# Fitting a minibinder to a stress-response A/B barrel protein

How does a binder grip a helical surface where small alanines and greasy leucines lie among charged side chains? It has to cover the nonpolar parts without stranding the polar ones away from water. That is the problem at this site on a stress-response A/B barrel domain-containing protein from Pezizomycotina. All structures and outcomes here are computed, not measured.

The target sequence: MPIQRITYFKVIDDGHFATLFDAYRTLKKDNQKDGKPYILEISGYQPIPDARNQGYNFVSMSKFKDLEDMKFYDNECPAHGALKALNVGKVDPPVMTTYFEVP

The starting minibinder, 90 residues long: GGGAYGGALSEEEFEAFMREWAEGAAEWLRKIQRRFSSPEKRRRAERALLRSSLRLIARMVPPERREAARRIMREQFGEEFAEVEEEMAR

Predicted complex (target, then binder):
């Protein structure tokens, strides 16, 4: 069953958004599991400003074939690891992640 | 293309950013490596991270700043980074 994942970030510096968009474009191209791309869909977005956003101002949306691939993305994917390293000192906690089955 | 790293930042600001990135990558690697009992698996994880980092540099860092980015990564990761650089250049 495909898994849709959504992660919300509180980016602290407006200059970091261009970095994040570039990083997600790179991850879309360079993700690999066993030598092959495995992420079905991945993109970054900025929410339209709204008080209900509660300070979250950047959103990652990704889709995986199954839960196993989503867990690989979290725990083992080097391309994701390199992207996460870019965020050190650039986002306020907490990062909010949800994921669920989709048709 | 060149991201925000090349055009808008002074050389000092770019190098500070690269040092933060290299330190963040090392922290992520330490977290992942705690899951492996085997030195061989730990080394494989390190090299995979270094390859991914080089791909990010190649796509996001302007050509004129790539050598500085690689130097800073080499300072953080040592000979393992130099070996991966050489392998990817072949």
């Amino acid at each position: 069953m495909p898994i849709q994942r959504i992660t919300y970030f509180k980016v602290i510096d407006d200059g970091h958004f261009a970095t994040l968009f570039d990083a997600y474009r790179t991850l879309k191209k360079d993700n690999q599991k066993d030598g092959k791309p495995y992420i079905l869909e991945i993109s970054g977005y900025q929410p339209i400003p709204d008080a209900r956003n509660q300070g979250y101002n950047f959103v990652s949306m990704s889709k995986f074939k199954d839960l196993e691939d989503m867990k690989f993305y979290d725990n083992e994917c080097p391309a994701h690891g390199a992207l996460k390293a870019l965020n050190v000192g650039k986002v306020d906690p907490p990062v909010m992640t949800t994921y669920f089955e989709v048709p | 293309g060149g991201g925000a790293y090349g055009g808008a930042l002074s050389e000092e600001e770019f190098e500070a950013f690269m040092r933060e990135w290299a330190e963040g990558a090392a922290e992520w690697l330490r977290k992942i490596q705690r899951r492996f009992s085997s030195p061989e698996k730990r080394r494989r994880a390190e090299r995979a991270l270094l390859r991914s980092s080089l791909r990010l540099i190649a796509r996001m860092v302007p050509p004129e700043r790539r050598e500085a980015a690689r130097r800073i990564m080499r300072e953080q990761f040592g000979e393992e980074f130099a070996e991966v650089e050489e392998e990817m250049a072949r």

Each round alters the best design so far, called the parent, and is compared with it. Target residues are identified as such; all others belong to the binder.

1. Trp21, in helix 1, rests against target Ala85 and Leu86 and hydrogen-bonds to the backbone of target Ala82. Does p.Trp21Met gain affinity? No, predicted affinity falls. Methionine keeps both nonpolar contacts but lacks the indole NH, so the missing hydrogen bond is a likely cause.

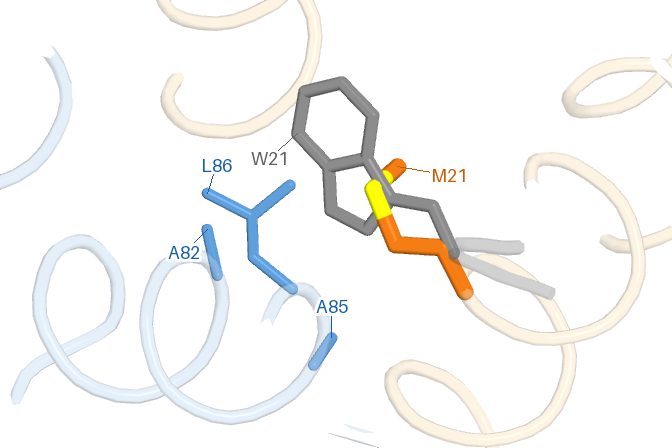
Here p.Trp21Met is shown with target Ala82, Ala85 and Leu86 (old side chain gray, new orange, target blue). Only one of the repeated predictions is pictured each time, with dashes for its possible hydrogen bonds; the text goes by what most predictions agree on, which may be fewer bonds.

2. Ala45, in helix 2, has no steady target contact. Would ordering p.Ala45Leu give me a better binder? Yes, by prediction, and it becomes the parent. Leucine grazes target Glu76 and Pro78, perhaps extending the covered surface. Elsewhere, Phe36 meets target Glu76, and Arg59 stops leaning on target Lys29.

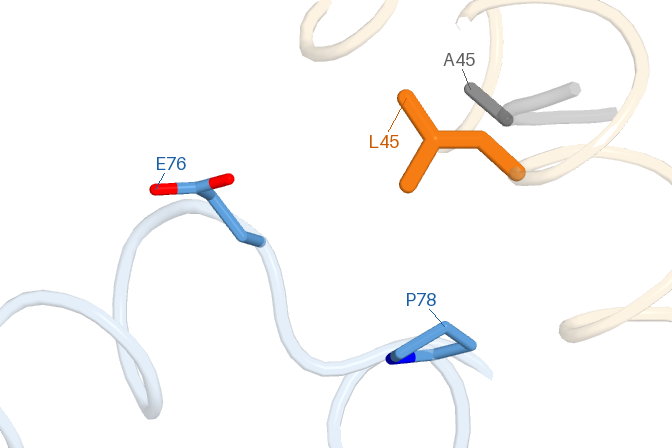
The p.Ala45Leu change beside target Glu76 and Pro78.

3. Glu20, in helix 1, just brushes target Val88 and Gly89. Is p.Glu20Trp stronger or weaker than the parent? Far weaker, the prediction says. The variant cannot be placed reliably, so no contacts explain the loss, though the ring may simply be too bulky.

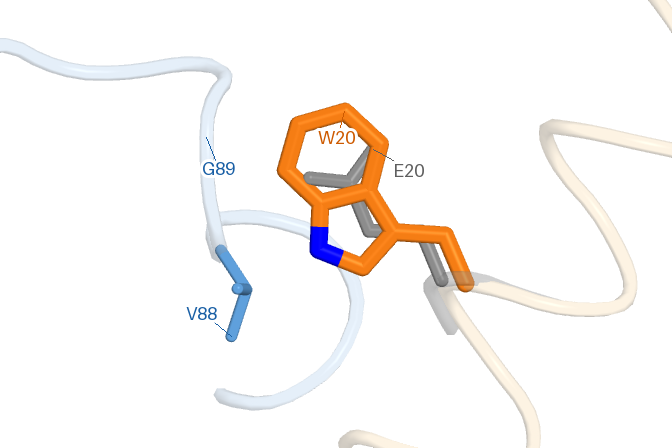
The p.Glu20Trp change beside target Val88 and Gly89.

4. Leu56, in helix 2, sits against target Ala23, Thr26 and Ala82. If my budget covers only improvements, does p.Leu56Val qualify? It doesn't; predicted binding drops sharply. Valine touches target Leu83 instead, and is probably too short to bridge leucine's partners.

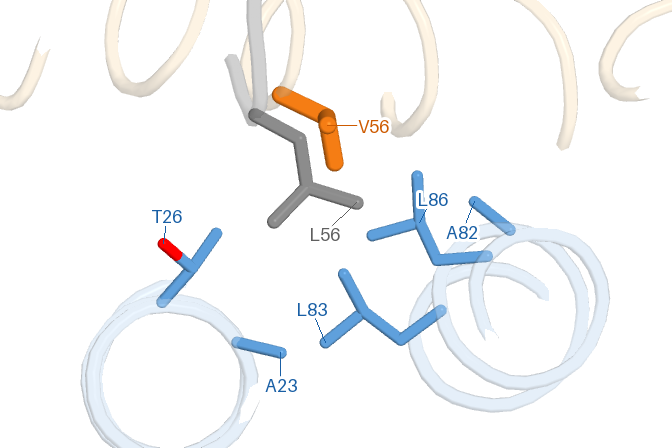
The p.Leu56Val change among target Ala23, Thr26, Ala82 and Leu83.

5. Met60, in helix 2, contacts target Thr19, Asp22 and Leu86. Does p.Met60Leu raise affinity? Yes, modelled affinity improves, and the change is kept. The partners stay the same, so the less flexible leucine may fill this space at a smaller cost in lost motion.

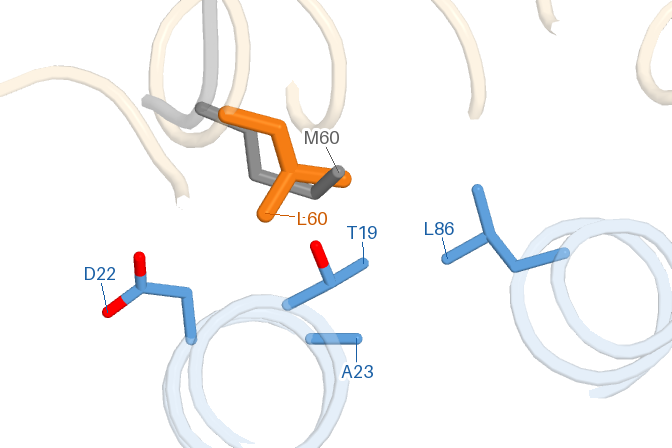
The p.Met60Leu change with target Thr19, Asp22 and Leu86.

6. Ile32, in helix 1, presses on target Asn75. Would p.Ile32Ala buy me a better binder? Yes, a better one is predicted, and it becomes the parent. Alanine hardly reaches that asparagine, which suggests that this polar edge has little use for a large greasy neighbor.

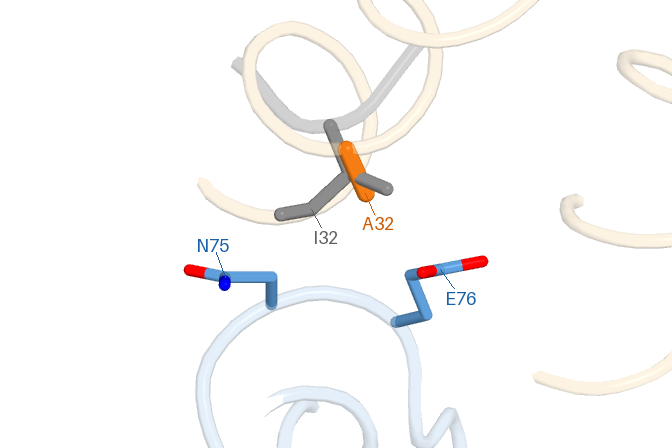
The p.Ile32Ala change near target Asn75 and Glu76.

7. The new Ala32 only skims target Asn75. Does p.Ala32Glu bind more strongly or more weakly? Much more weakly, by prediction. Glutamate restores contact with the asparagine, while Trp28 loses target Glu76. Repulsion between the two glutamates is a plausible cause.

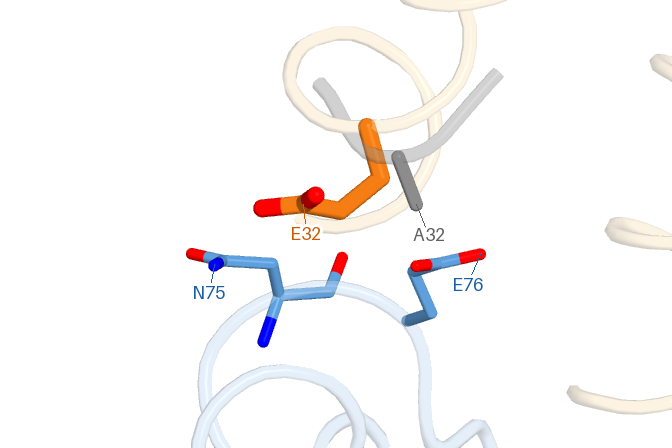
The p.Ala32Glu change near target Asn75 and Glu76.

8. Trp21 holds target Ala82, Ala85 and Leu86, while Ala32 grazes target Asn75. Does p.Trp21Val with p.Ala32Gln earn a place in my budget? No, computed binding goes down. Gln32 meets the asparagine, but Val21 lacks the backbone hydrogen bond, Phe17 loses target Leu86 and Leu60 loses target Thr19. Either change could be responsible.

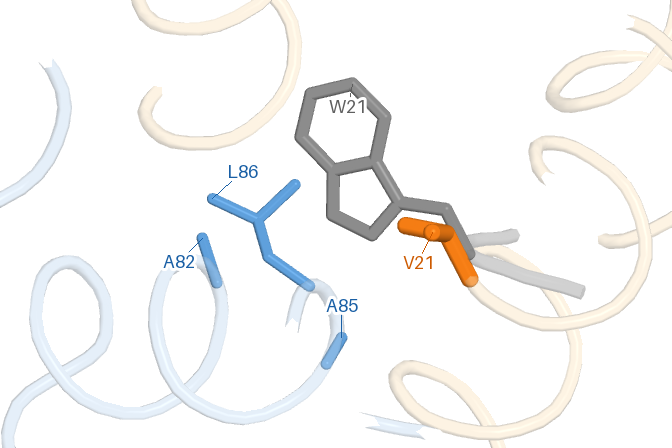
The p.Trp21Val change with target Ala82, Ala85 and Leu86.

9. Phe36, in a loop, lies against target Glu76. Is p.Phe36His a gain in affinity? No, predicted affinity is about unchanged, so Phe36 stays. Histidine hydrogen-bonds to that glutamate, apparently an even trade for the packing.

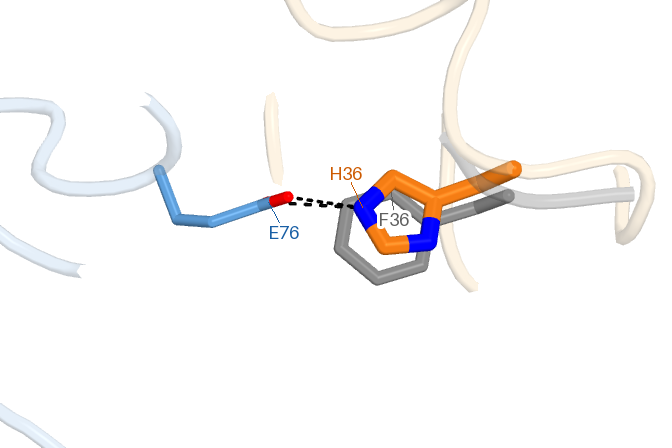
The p.Phe36His change beside target Glu76.

10. Tyr5, in the N-terminal loop, touches target Gly15, His16 and Thr19 and hydrogen-bonds to the histidine. Would ordering p.Tyr5Glu improve on the parent? No, an equivalent binder is expected. Glutamate contacts and hydrogen-bonds to target Thr19, which may offset the lost ring.

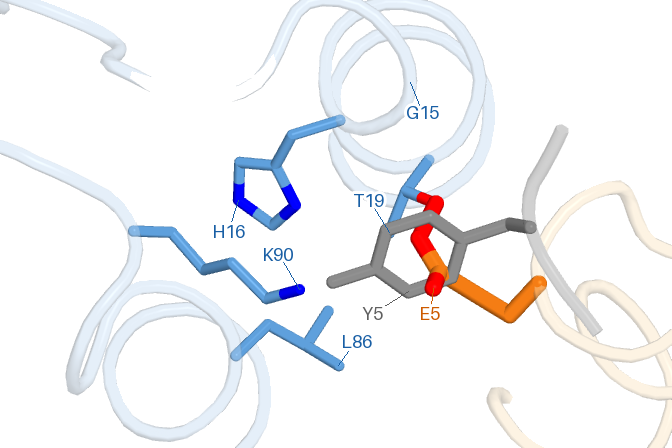
The p.Tyr5Glu change near target Gly15, His16 and Thr19.

11. The p.Tyr5Phe change removes the hydroxyl from that same tyrosine, which lies along target Gly15, His16 and Thr19. Stronger or weaker? Neither; predicted binding is on par. Phenylalanine only brushes target Thr19 and Leu86, suggesting that tyrosine's contacts contribute little.

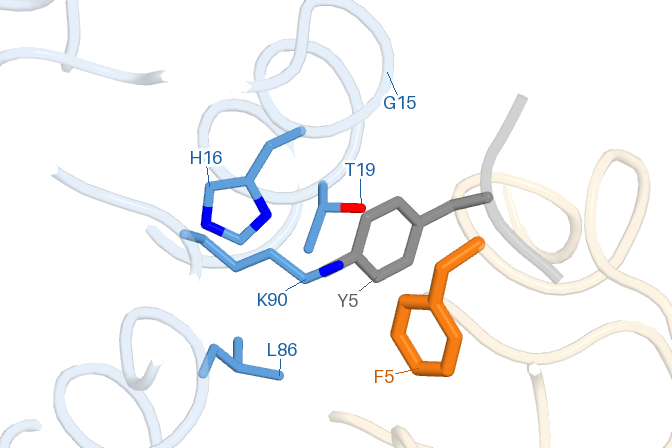
The p.Tyr5Phe change near target His16, Thr19 and Leu86.

12. In this parent, Glu20 rests on target Val88. Is p.Glu20Asn an improvement worth paying for? No, computed binding is flat. Asparagine hydrogen-bonds to that valine's backbone, but such a bond may only replace one with water.

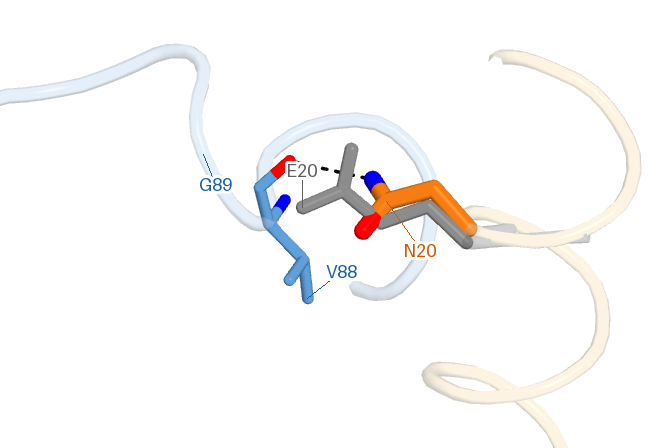
The p.Glu20Asn change beside target Val88 and Gly89.

13. Loop residue Gly3 has no steady partner, and Arg55 in helix 2 forms a salt bridge with target Asp30. Do p.Gly3Lys and p.Arg55His together add affinity? No, modelled affinity holds level. Lys3 finds no lasting contact, while His55 touches and hydrogen-bonds to the aspartate, possibly standing in for the bridge.

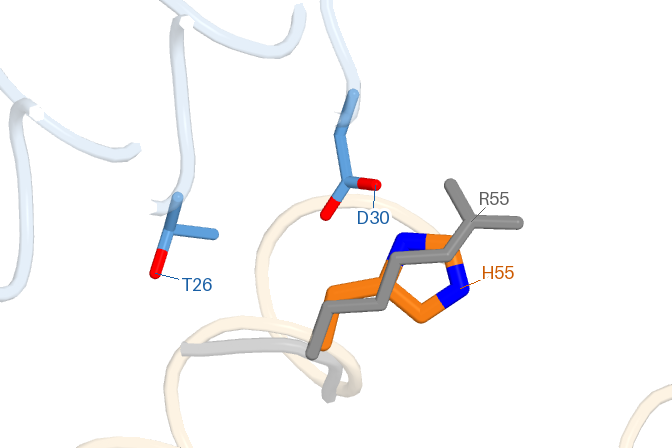
The p.Arg55His change with target Thr26 and Asp30.

14. Trp21 still bonds to the backbone of target Ala82 and covers target Ala85 and Leu86. Would ordering p.Trp21Leu get me a better binder? No, a far worse one is predicted. Leucine keeps the packing but loses the bond, and Phe17 leaves target Leu86 as Leu56 reaches it. Greasiness alone seems insufficient here.

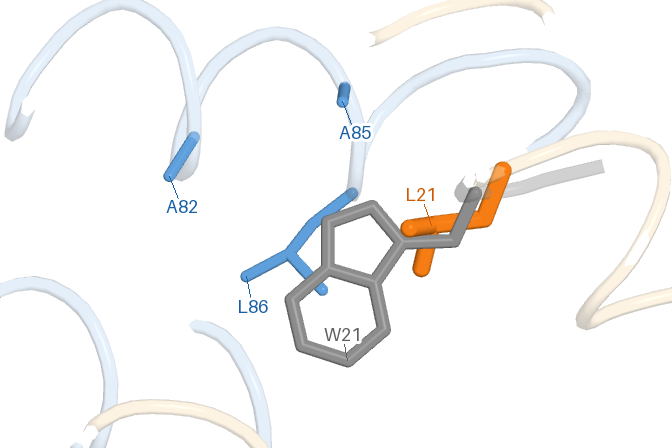
The p.Trp21Leu change with target Ala82, Ala85 and Leu86.

15. Ser52, in helix 2, lightly touches target Pro78, Ala79 and Ala82. Is p.Ser52Met the stronger or the weaker binder? Weaker, by prediction, although methionine nestles against target Thr26, Leu27, Ala79 and Ala82. It may crowd the interface, and it lacks the hydroxyl with which serine can bond to the backbone of target Ala79.

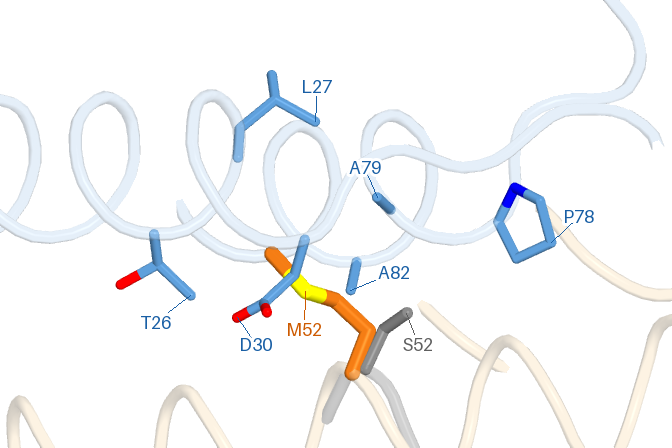
The p.Ser52Met change among target Thr26, Leu27, Ala79 and Ala82.

16. In the N-terminal loop, Gly2 grazes target Asp13 and Tyr5 contacts target Gly15, His16 and Thr19. Does p.Gly2Tyr with p.Tyr5Gln qualify for my budget? It doesn't; predicted binding is flat. Tyr2 reaches target Asp13 and Lys90 and makes a backbone hydrogen bond to target Thr19, while Gln5 bonds to target Asp22. Pinning down a glycine-rich loop may cost what these contacts repay.

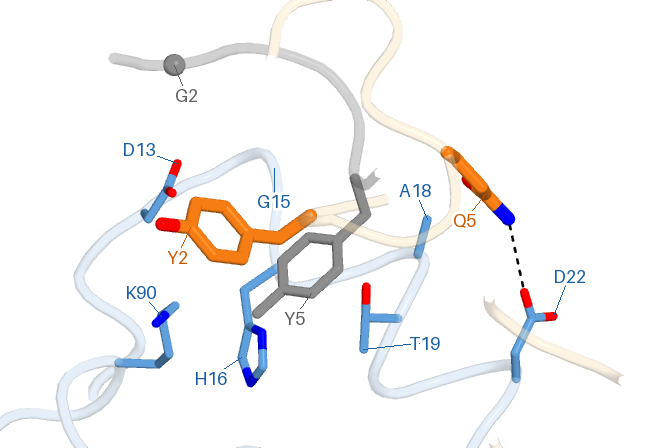
The p.Gly2Tyr and p.Tyr5Gln changes with target Asp13, Thr19, Asp22 and Lys90.

17. Glu20 leans on target Val88, and Ser53 in helix 2 skims target Ala82. Do p.Glu20Asp and p.Ser53Ile together gain affinity? Yes, predicted affinity improves, and both are kept. Their own contacts are unchanged, but Leu49 gains target Pro78 and Ser52 bonds to the backbone of target Ala79. Helix 2 may sit better, though neither change can be credited alone.

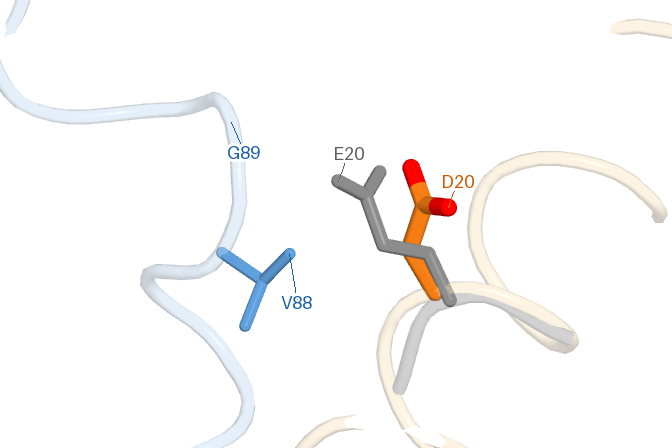
The p.Glu20Asp change beside target Val88 and Gly89.

18. Tyr5 now hydrogen-bonds to target His16 and rests on target Thr19. Would p.Tyr5His be a better binder to order? No, it is predicted to be equivalent. Histidine merely brushes target Gly15, again suggesting that little depends on this side chain.

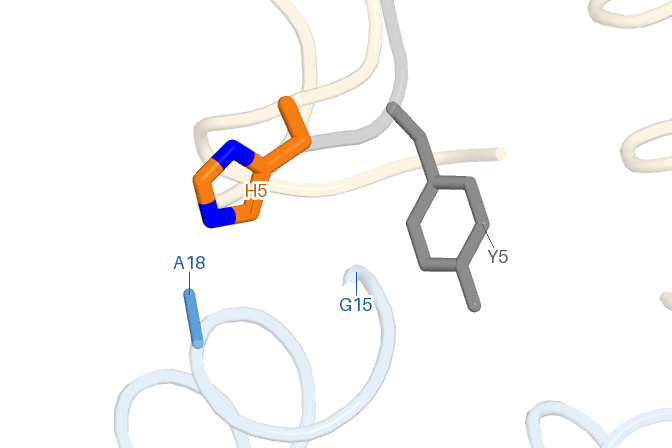
The p.Tyr5His change near target Gly15 and Ala18, with the old binder laid onto the new pose.

19. In this parent too, Trp21 bonds to target Ala82 and lies over target Ala85 and Leu86. Is p.Trp21Ile stronger or weaker? Far weaker, as modelled. Isoleucine keeps the packing without the bond, and among other shifts Phe17 again loses target Leu86. The indole probably both anchors the binder and positions its neighbors.

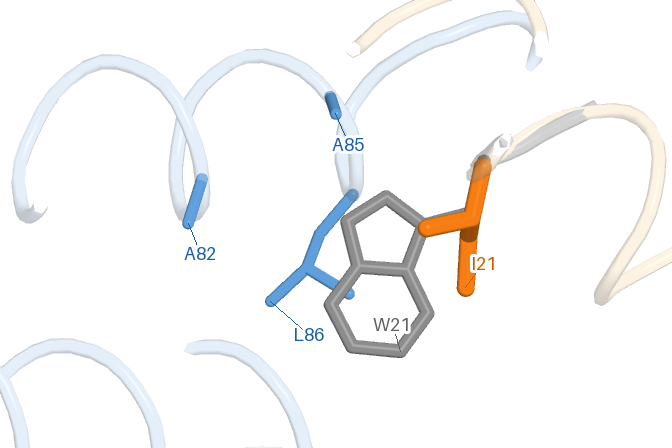
The p.Trp21Ile change with target Ala82, Ala85 and Leu86.

The best design comes from round 17 and carries p.Glu20Asp, p.Ile32Ala, p.Ala45Leu, p.Ser53Ile and p.Met60Leu. Its interface is confidently modelled, and it is predicted to bind far better than the start.

Its sequence: GGGAYGGALSEEEFEAFMRDWAEGAAEWLRKAQRRFSSPEKRRRLERALLRSILRLIARLVPPERREAARRIMREQFGEEFAEVEEEMAR

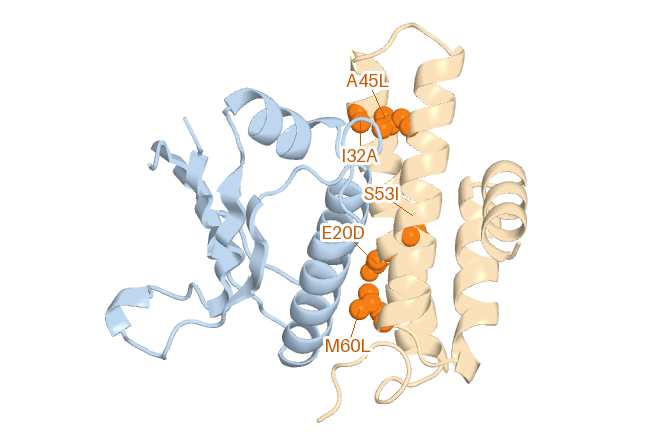
The final complex, with the target pale blue, the binder pale orange and side chains that differ from the start as orange spheres.

So what does this target want? The predictions favor tryptophan at binder position 21, covering target Ala85 and Leu86 while hydrogen-bonding to the backbone of target Ala82. Along helix 2, they favor leucines at 45, 56 and 60 and a small serine at 52. They also favor alanine at 32, and Asp20 with Ile53 as a pair. Phe17, Trp28 and Leu49 add nonpolar contacts and Arg35 pairs with target Glu76, though none of these was varied.

The predictions argue against an aliphatic side chain at 21, tryptophan at 20, glutamate at 32, methionine at 52 and the shorter valine at 56. Position 5 accepts varied chemistry without benefit, and new hydrogen bonds at 20 or 36 bring no predicted gain. Favor a close fit against the target's helices over simply adding contacts.